Scientist: The target is a type II toxin-antitoxin system mRNA interferase toxin, RelE/StbE family, from the Patescibacteria group.

Target sequence: MIVTTTRKFDKKFRKQSIQIKTAFKNRVEIFLKNSDDPILKIHRLSGKLRDLWSFNVTGDVRVVFDRSRREIAIFVDIGTHSELYS

Starting minibinder: MEEMRRLMEELGKAKPEEQGQVMAKHNRLFNDAKSLAEIDGYVSIILEAIEEGRVDEDAALALVSLMKMFYDPDESDDEELKRRFERAKERYQ

The two are predicted to dock like this:
């Protein structure tokens, strides 16, 4: 599965700390090798974000992504649980 | 530069379901610290491969997105680099 990003994701990612960016690099590598790896804790979202998915980066930080296209994940948002679901 | 050209060759041969693993194999291209000149050279190689039709355009442009996540082209003095990133990203938005 390959990865691309939206403008919203890019803007929010640029503002993340170096610690978050470093953790993200590790998780993206895992995701590219096997998007079903249990360490990612991938799950489908509900409510406002229904039909989207998330994976864990570190601590409370998640990436929200669209899986509707075959073999392409579109990263649409990144942030803490509070930031993403408020 | 030679690793990026190798990545392009491998992507051109890979099935769609294999492309993510190919990118992960070459993760040092976007995980290690890079100079602006290195990033510029990498983007040029990727865009040339797309123009020549030797790689899946979606896979190559996805790699540009990954590189942009670790490098901010808006801080670049190279206007062509900025334009190449913007053009590539428009295809996914």
């Amino acid at each position: 599965m390959i990865v691309t990003t939206t403008r919203k994701f890019d803007k929010k990612f640029r503002k993340q700390s170096i610690q978050i960016k470093t953790a993200f690099k590790n998780r993206v590598e895992i995701f590219l090798k096997n998007s079903d790896d249990p360490i990612l804790k991938i799950h489908r979202l509900s409510g406002k974000l229904r039909d989207l998915w998330s994976f864990n980066v570190t601590g409370d930080v998640r990436v929200v992504f669209d899986r509707s296209r075959r073999e392409i994940a579109i990263f649409v948002d990144i942030g803490t649980h509070s930031e993403l679901y408020s | 530069m030679e690793e990026m050209r190798r990545l392009m060759e491998e992507l051109g041969k890979a099935k769609p379901e294999e492309q993510g693993q190919v990118m992960a194999k070459h993760n040092r291209l976007f995980n290690d610290a890079k100079s602006l000149a290195e990033i510029d050279g990498y983007v040029s190689i990727i865009l040339e491969a797309i123009e020549e039709g030797r790689v899946d355009e979606d896979a190559a442009l996805a790699l540009v997105s990954l590189m942009k996540m670790f490098y901010d082209p808006d801080e670049s003095d190279d206007e062509e680099l900025k334009r190449r990133f913007e053009r590539a990203k428009e295809r996914y938005q």

All structures and binding effects here are model predictions, not experimental measurements.

What happens with binder mutations Phe70 to Trp and Glu86 to Gln?

Colleague: Computed binding goes down sharply. Phe70 originally rests against target Lys25, while Glu86 has no lasting contact. The mutant cannot be placed reliably, so its contacts offer no explanation. The starting design remains the current lead.

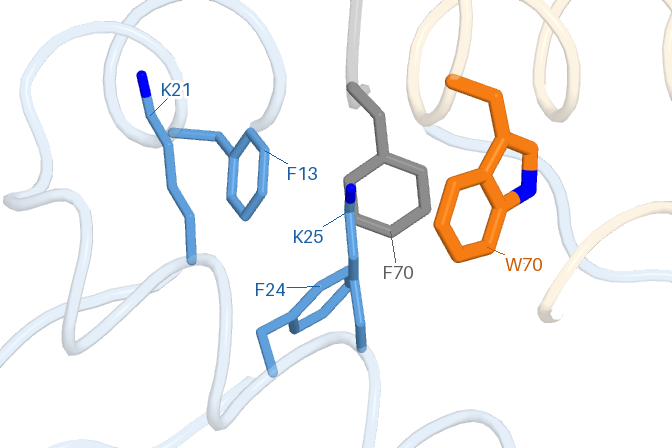
Binder Phe70 to Trp near target Phe24 and Lys25, with the old side chain gray, the new one orange and target residues blue. Here and below, any dashes link polar atoms that lie close in one sampled model; the text follows the consensus of the predictions, so the two can differ.

Scientist: How about Asn27 to Leu, in the binder's second helix?

Colleague: It is predicted to bind far better. Asn27 hydrogen-bonds to target Glu29; leucine gives up that bond but lies against both Glu29 and Leu32. Binder Leu66 also gains contact with target Leu32, suggesting that a nonpolar cluster forms there. This becomes the current lead.

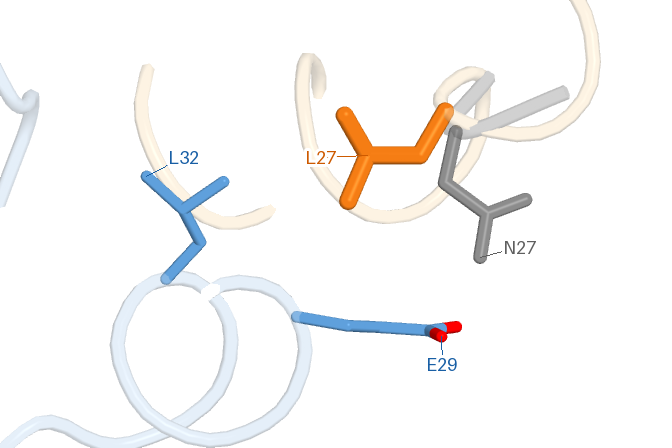
Binder Asn27 to Leu beside target Glu29 and Leu32.

Scientist: Building on that, Ser65 to Gly and Phe70 to Leu, in the binder's fourth helix?

Colleague: The predicted effect is negative. Glycine loses serine's contact with target Thr4, while Leu70 still meets target Lys25. Glycine may also loosen the helix, though neither mutation is isolated.

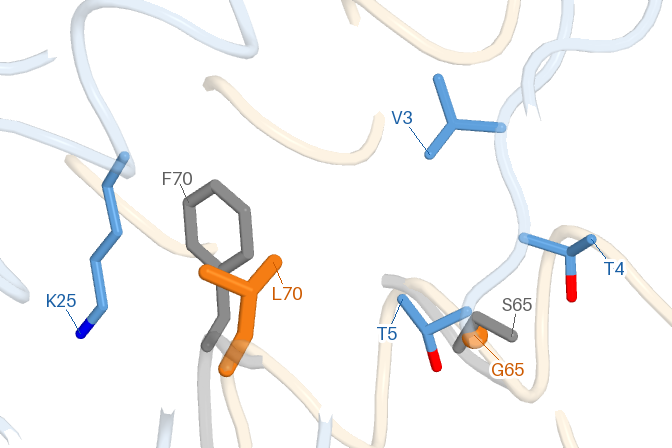
Binder Ser65 to Gly and Phe70 to Leu, with target Thr4 and Lys25.

Scientist: And binder Lys68 to Gln with Asp74 to Glu?

Colleague: Computed binding is about unchanged, so the current lead stays. Position 68 trades its salt bridge to target Asp10 for a hydrogen bond, and loop position 74 loses its bridge to target Arg14. A new bridge from binder Arg28 to target Glu29 may compensate.

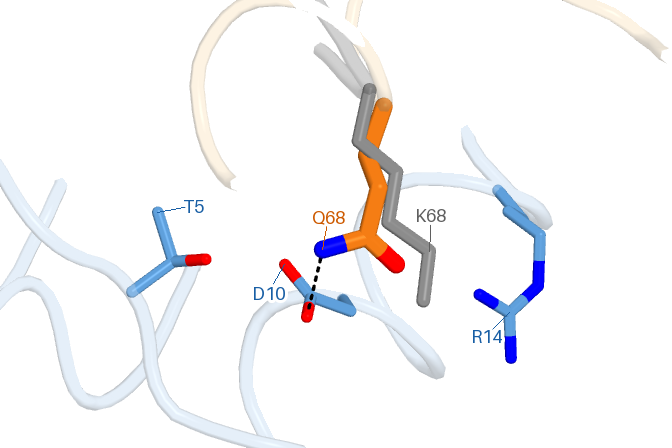
Binder Lys68 to Gln near target Asp10 and Arg14.

Scientist: What do Gln19 to Leu and Gly20 to Val do in the binder's second helix?

Colleague: That design is far inferior by the score. Gln19 only grazes target Ile2, and Gly20 skims Met1, Ile2 and Leu32. No dependable pose emerges afterward; perhaps valine needs room that is unavailable.

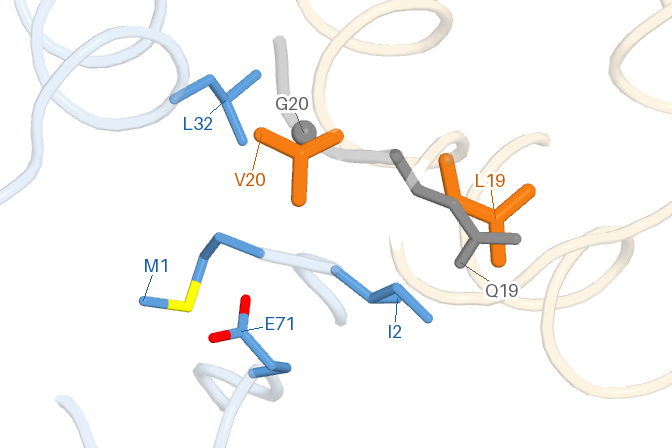
Binder Gln19 to Leu and Gly20 to Val near target Met1, Ile2 and Leu32.

Scientist: What about binder Gly20 to Ile with Ala59 to Ile?

Colleague: The predicted effect is strongly negative. Both small residues lightly touch target Ile2, and the mutant's placement is uncertain. Both designs with a branched residue at 20 fare badly, which suggests crowding, although each carries another mutation.

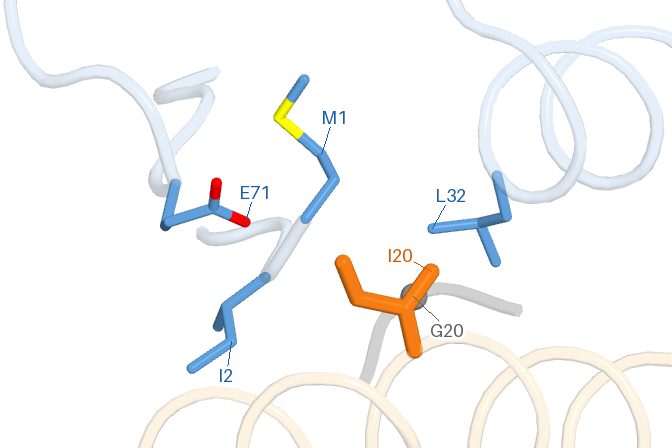
Binder Gly20 to Ile near target Met1, Ile2 and Leu32.

Scientist: Suppose the binder's fourth helix takes Leu61 to Glu and Leu66 to Tyr?

Colleague: Computed binding goes down. Position 61 still meets target Thr4, and 66 still meets Leu32, but more polar groups may be costly to bury there. Binder Arg28 also comes near target Lys33, a possible repulsion.

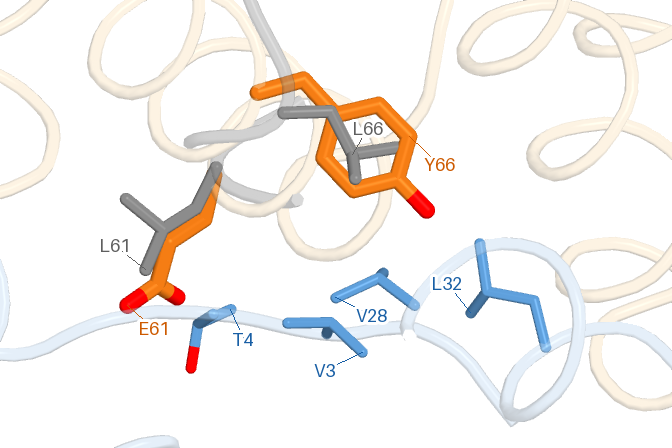
Binder Leu61 to Glu and Leu66 to Tyr, with target Thr4 and Leu32.

Scientist: How do binder Gln21 to Glu and Ser65 to Thr fare?

Colleague: They leave the design about level by the score and are not kept. Thr65 extends serine's contact with target Thr4 to Val3 and Thr5, and hydrogen-bonds to Thr4. Glu21, however, loses glutamine's hydrogen bond to the target's Lys33 backbone. Gain and loss may cancel.

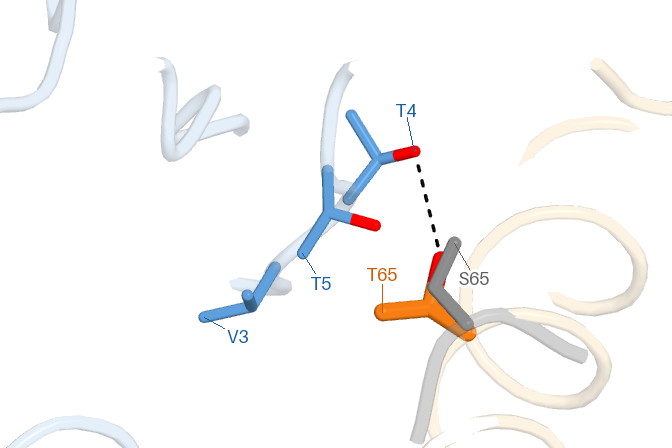
Binder Ser65 to Thr beside target Val3, Thr4 and Thr5.

Scientist: And binder Ser65 to Gln alone?

Colleague: It is predicted to bind worse. Glutamine hydrogen-bonds to target Thr5 and Asp10 but leaves Thr4. Binder Asp58, Leu61 and Leu66 also lose their packing against target Ile72, Thr4 and Leu32, respectively. The longer side chain seems to gain bonds at the expense of its neighbors' fit.

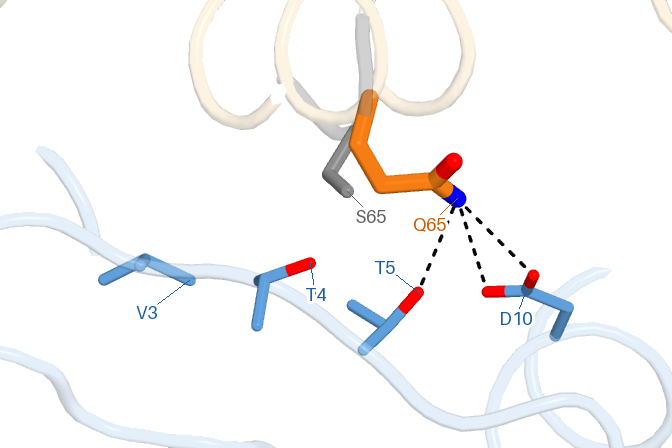
Binder Ser65 to Gln with target Thr4, Thr5 and Asp10.

Scientist: What comes of binder Ala24 to Gly and Leu61 to Phe?

Colleague: The design is inferior by the score. Ala24 nestles against target Leu32 and Lys33, whereas glycine hardly reaches Leu32. Phe61 keeps leucine's contact with target Thr4. The missing methyl is a plausible cause, but the added ring could contribute.

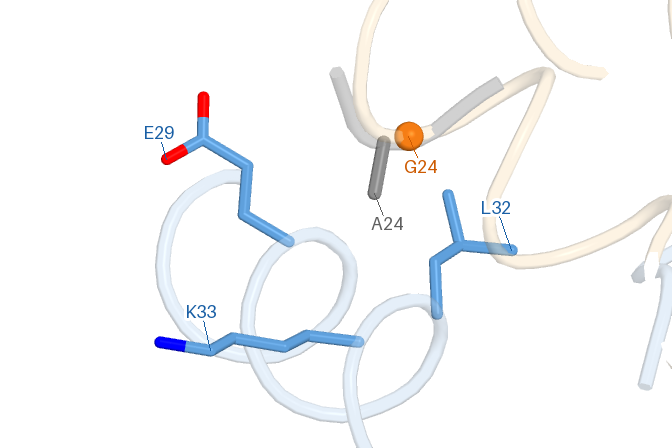
Binder Ala24 to Gly beside target Leu32 and Lys33.

Scientist: How about binder Leu61 to Met with Asp74 to Glu?

Colleague: Computed binding goes up, and both mutations enter the current lead. Met61 sits against target Thr4 as leucine does, and Glu74 drops the salt bridge to target Arg14. Binder Lys68 and Met69 gain hydrogen bonds with target Thr5 and Lys25. Flexible methionine may let the helix settle, but the contacts do not establish which mutation helps.

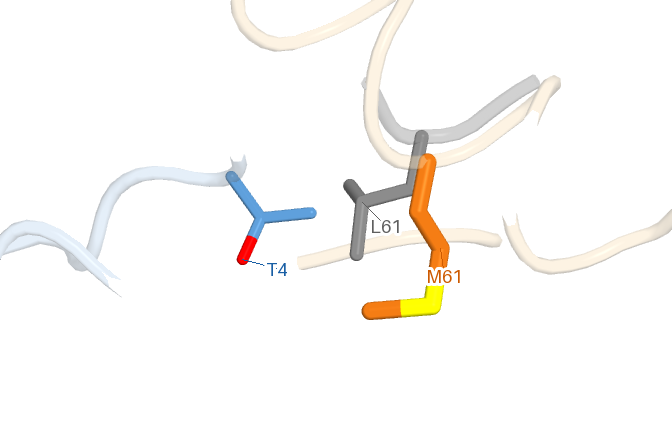
Binder Leu61 to Met beside target Thr4.

Scientist: From there, binder Asn31 to Leu and Met69 to Phe?

Colleague: This design is superior by the score and becomes the current lead. Position 31 only brushes target Lys25, Asn26 and Glu29, before and after. Phe69 retains methionine's contact with target Phe24 and the backbone hydrogen bond with Lys25, adding Thr5 and Phe13. A ring plausibly suits this aromatic patch, although Leu31, which favors helices, may share the credit.

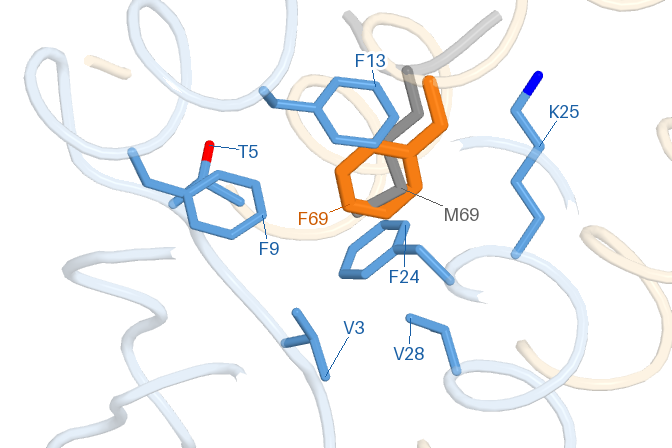
Binder Met69 to Phe among target Thr5, Phe13 and Phe24.

Scientist: What happens with binder Leu27 to Phe and Ala62 to Val?

Colleague: The design is predicted to bind far worse. Phe27 adds target Lys25 to leucine's contacts, and Val62 reaches target Val3 as well as Ile2. Yet binder Gln21 and Ala24 lose their hold on target Leu32. The extra bulk may wedge that part of the interface apart.

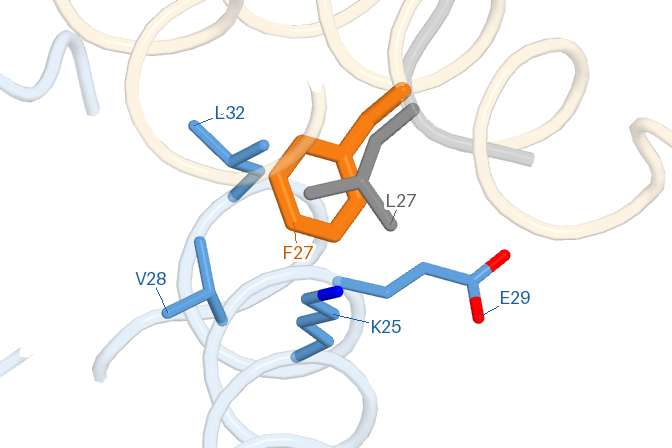
Binder Leu27 to Phe with target Lys25, Val28, Glu29 and Leu32.

Scientist: And binder Ser65 to Asp with Phe70 to Asp?

Colleague: Computed binding goes down steeply. The binder adopts a different pose: position 65 loses target Thr4 and Thr5, and position 70 moves from target Lys25 to Thr6 and Arg7. Two carboxylates may be too costly to bury in the earlier arrangement.

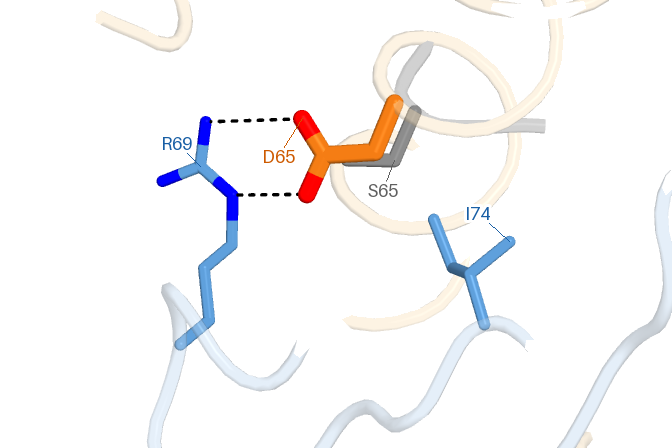
Binder Ser65 to Asp near target Arg69 and Ile74, with the old binder laid onto the new pose.

Scientist: What about binder Arg28 to Phe with Phe70 to Leu?

Colleague: The predicted effect is large and negative. Arg28's salt bridge to target Glu29 gives way to ring contacts with Lys25 and Glu29. The pose shifts, and position 70 loses target Lys25. The charge pair may help align the binder, but either mutation could be responsible.

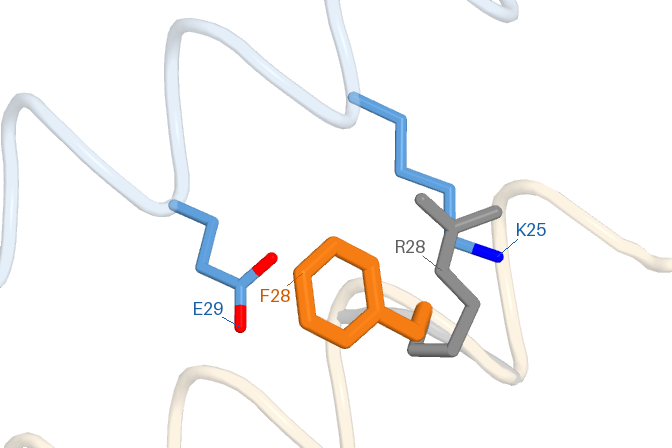
Binder Arg28 to Phe near target Lys25 and Glu29, with the old binder laid onto the new pose.

Scientist: How do binder Ala24 to Tyr and Phe69 to Met fare?

Colleague: Their design is far inferior by the score. In the current lead, Ala24 touches target Leu32 and Lys33, and Phe69 meets Thr5, Phe13 and Phe24; the mutant has no trustworthy pose. Since earlier designs accommodate Met69, crowding by tyrosine is the likelier cause.

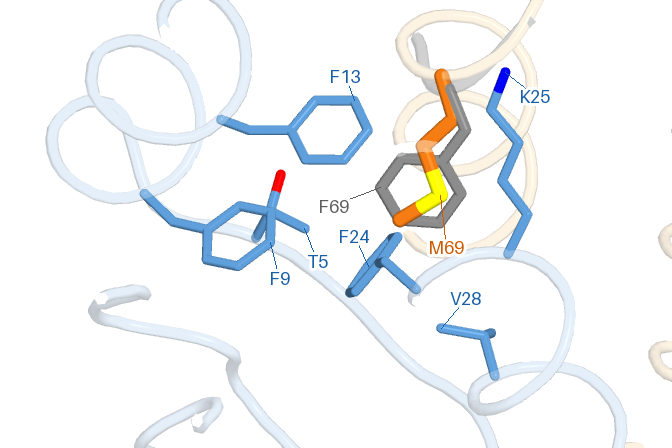
Binder Phe69 to Met near target Phe13 and Phe24, with the variant laid onto the earlier design's pose.

Scientist: Which design is best overall?

Colleague: The one carrying Asn27 to Leu, Asn31 to Leu, Leu61 to Met, Met69 to Phe and Asp74 to Glu. It is predicted to bind far better than the start, with a confidently modelled interface.

Final sequence: MEEMRRLMEELGKAKPEEQGQVMAKHLRLFLDAKSLAEIDGYVSIILEAIEEGRVDEDAAMALVSLMKFFYDPEESDDEELKRRFERAKERYQ

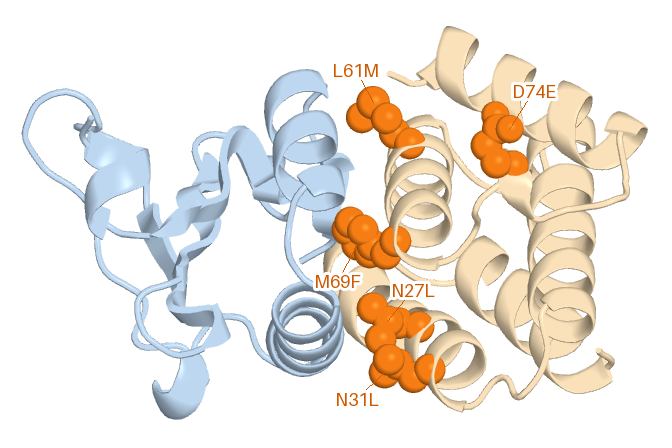
The final complex, with the target pale blue, the binder pale orange and side chains that differ from the start as orange spheres.

Scientist: What does this target want from a binder?

Colleague: The predictions favor two closely fitting helices. On the binder's second helix, the clearest preference is leucine at 27, against target Val28, Glu29 and Leu32. Small residues appear to suit 20 and 24, while Arg28 pairs with target Glu29.

On the fourth helix, they favor Phe69 against target Phe13 and Phe24, Phe70 against Lys25, and Met61, Ala62 and a short hydroxyl side chain at 65 along the target strand from Ile2 to Thr5. Binder Asp58 and Lys68 add salt bridges to target Arg69 and Asp10.

They disfavor added bulk at binder positions 20, 24 and 62, a ring at 27, glycine at 24, glycine, glutamine or aspartate at 65, and replacing Phe70. Most of this evidence comes from paired mutations, so individual preferences are tentative. Above all, avoid gaining contacts at one position by pulling its neighbors off the target.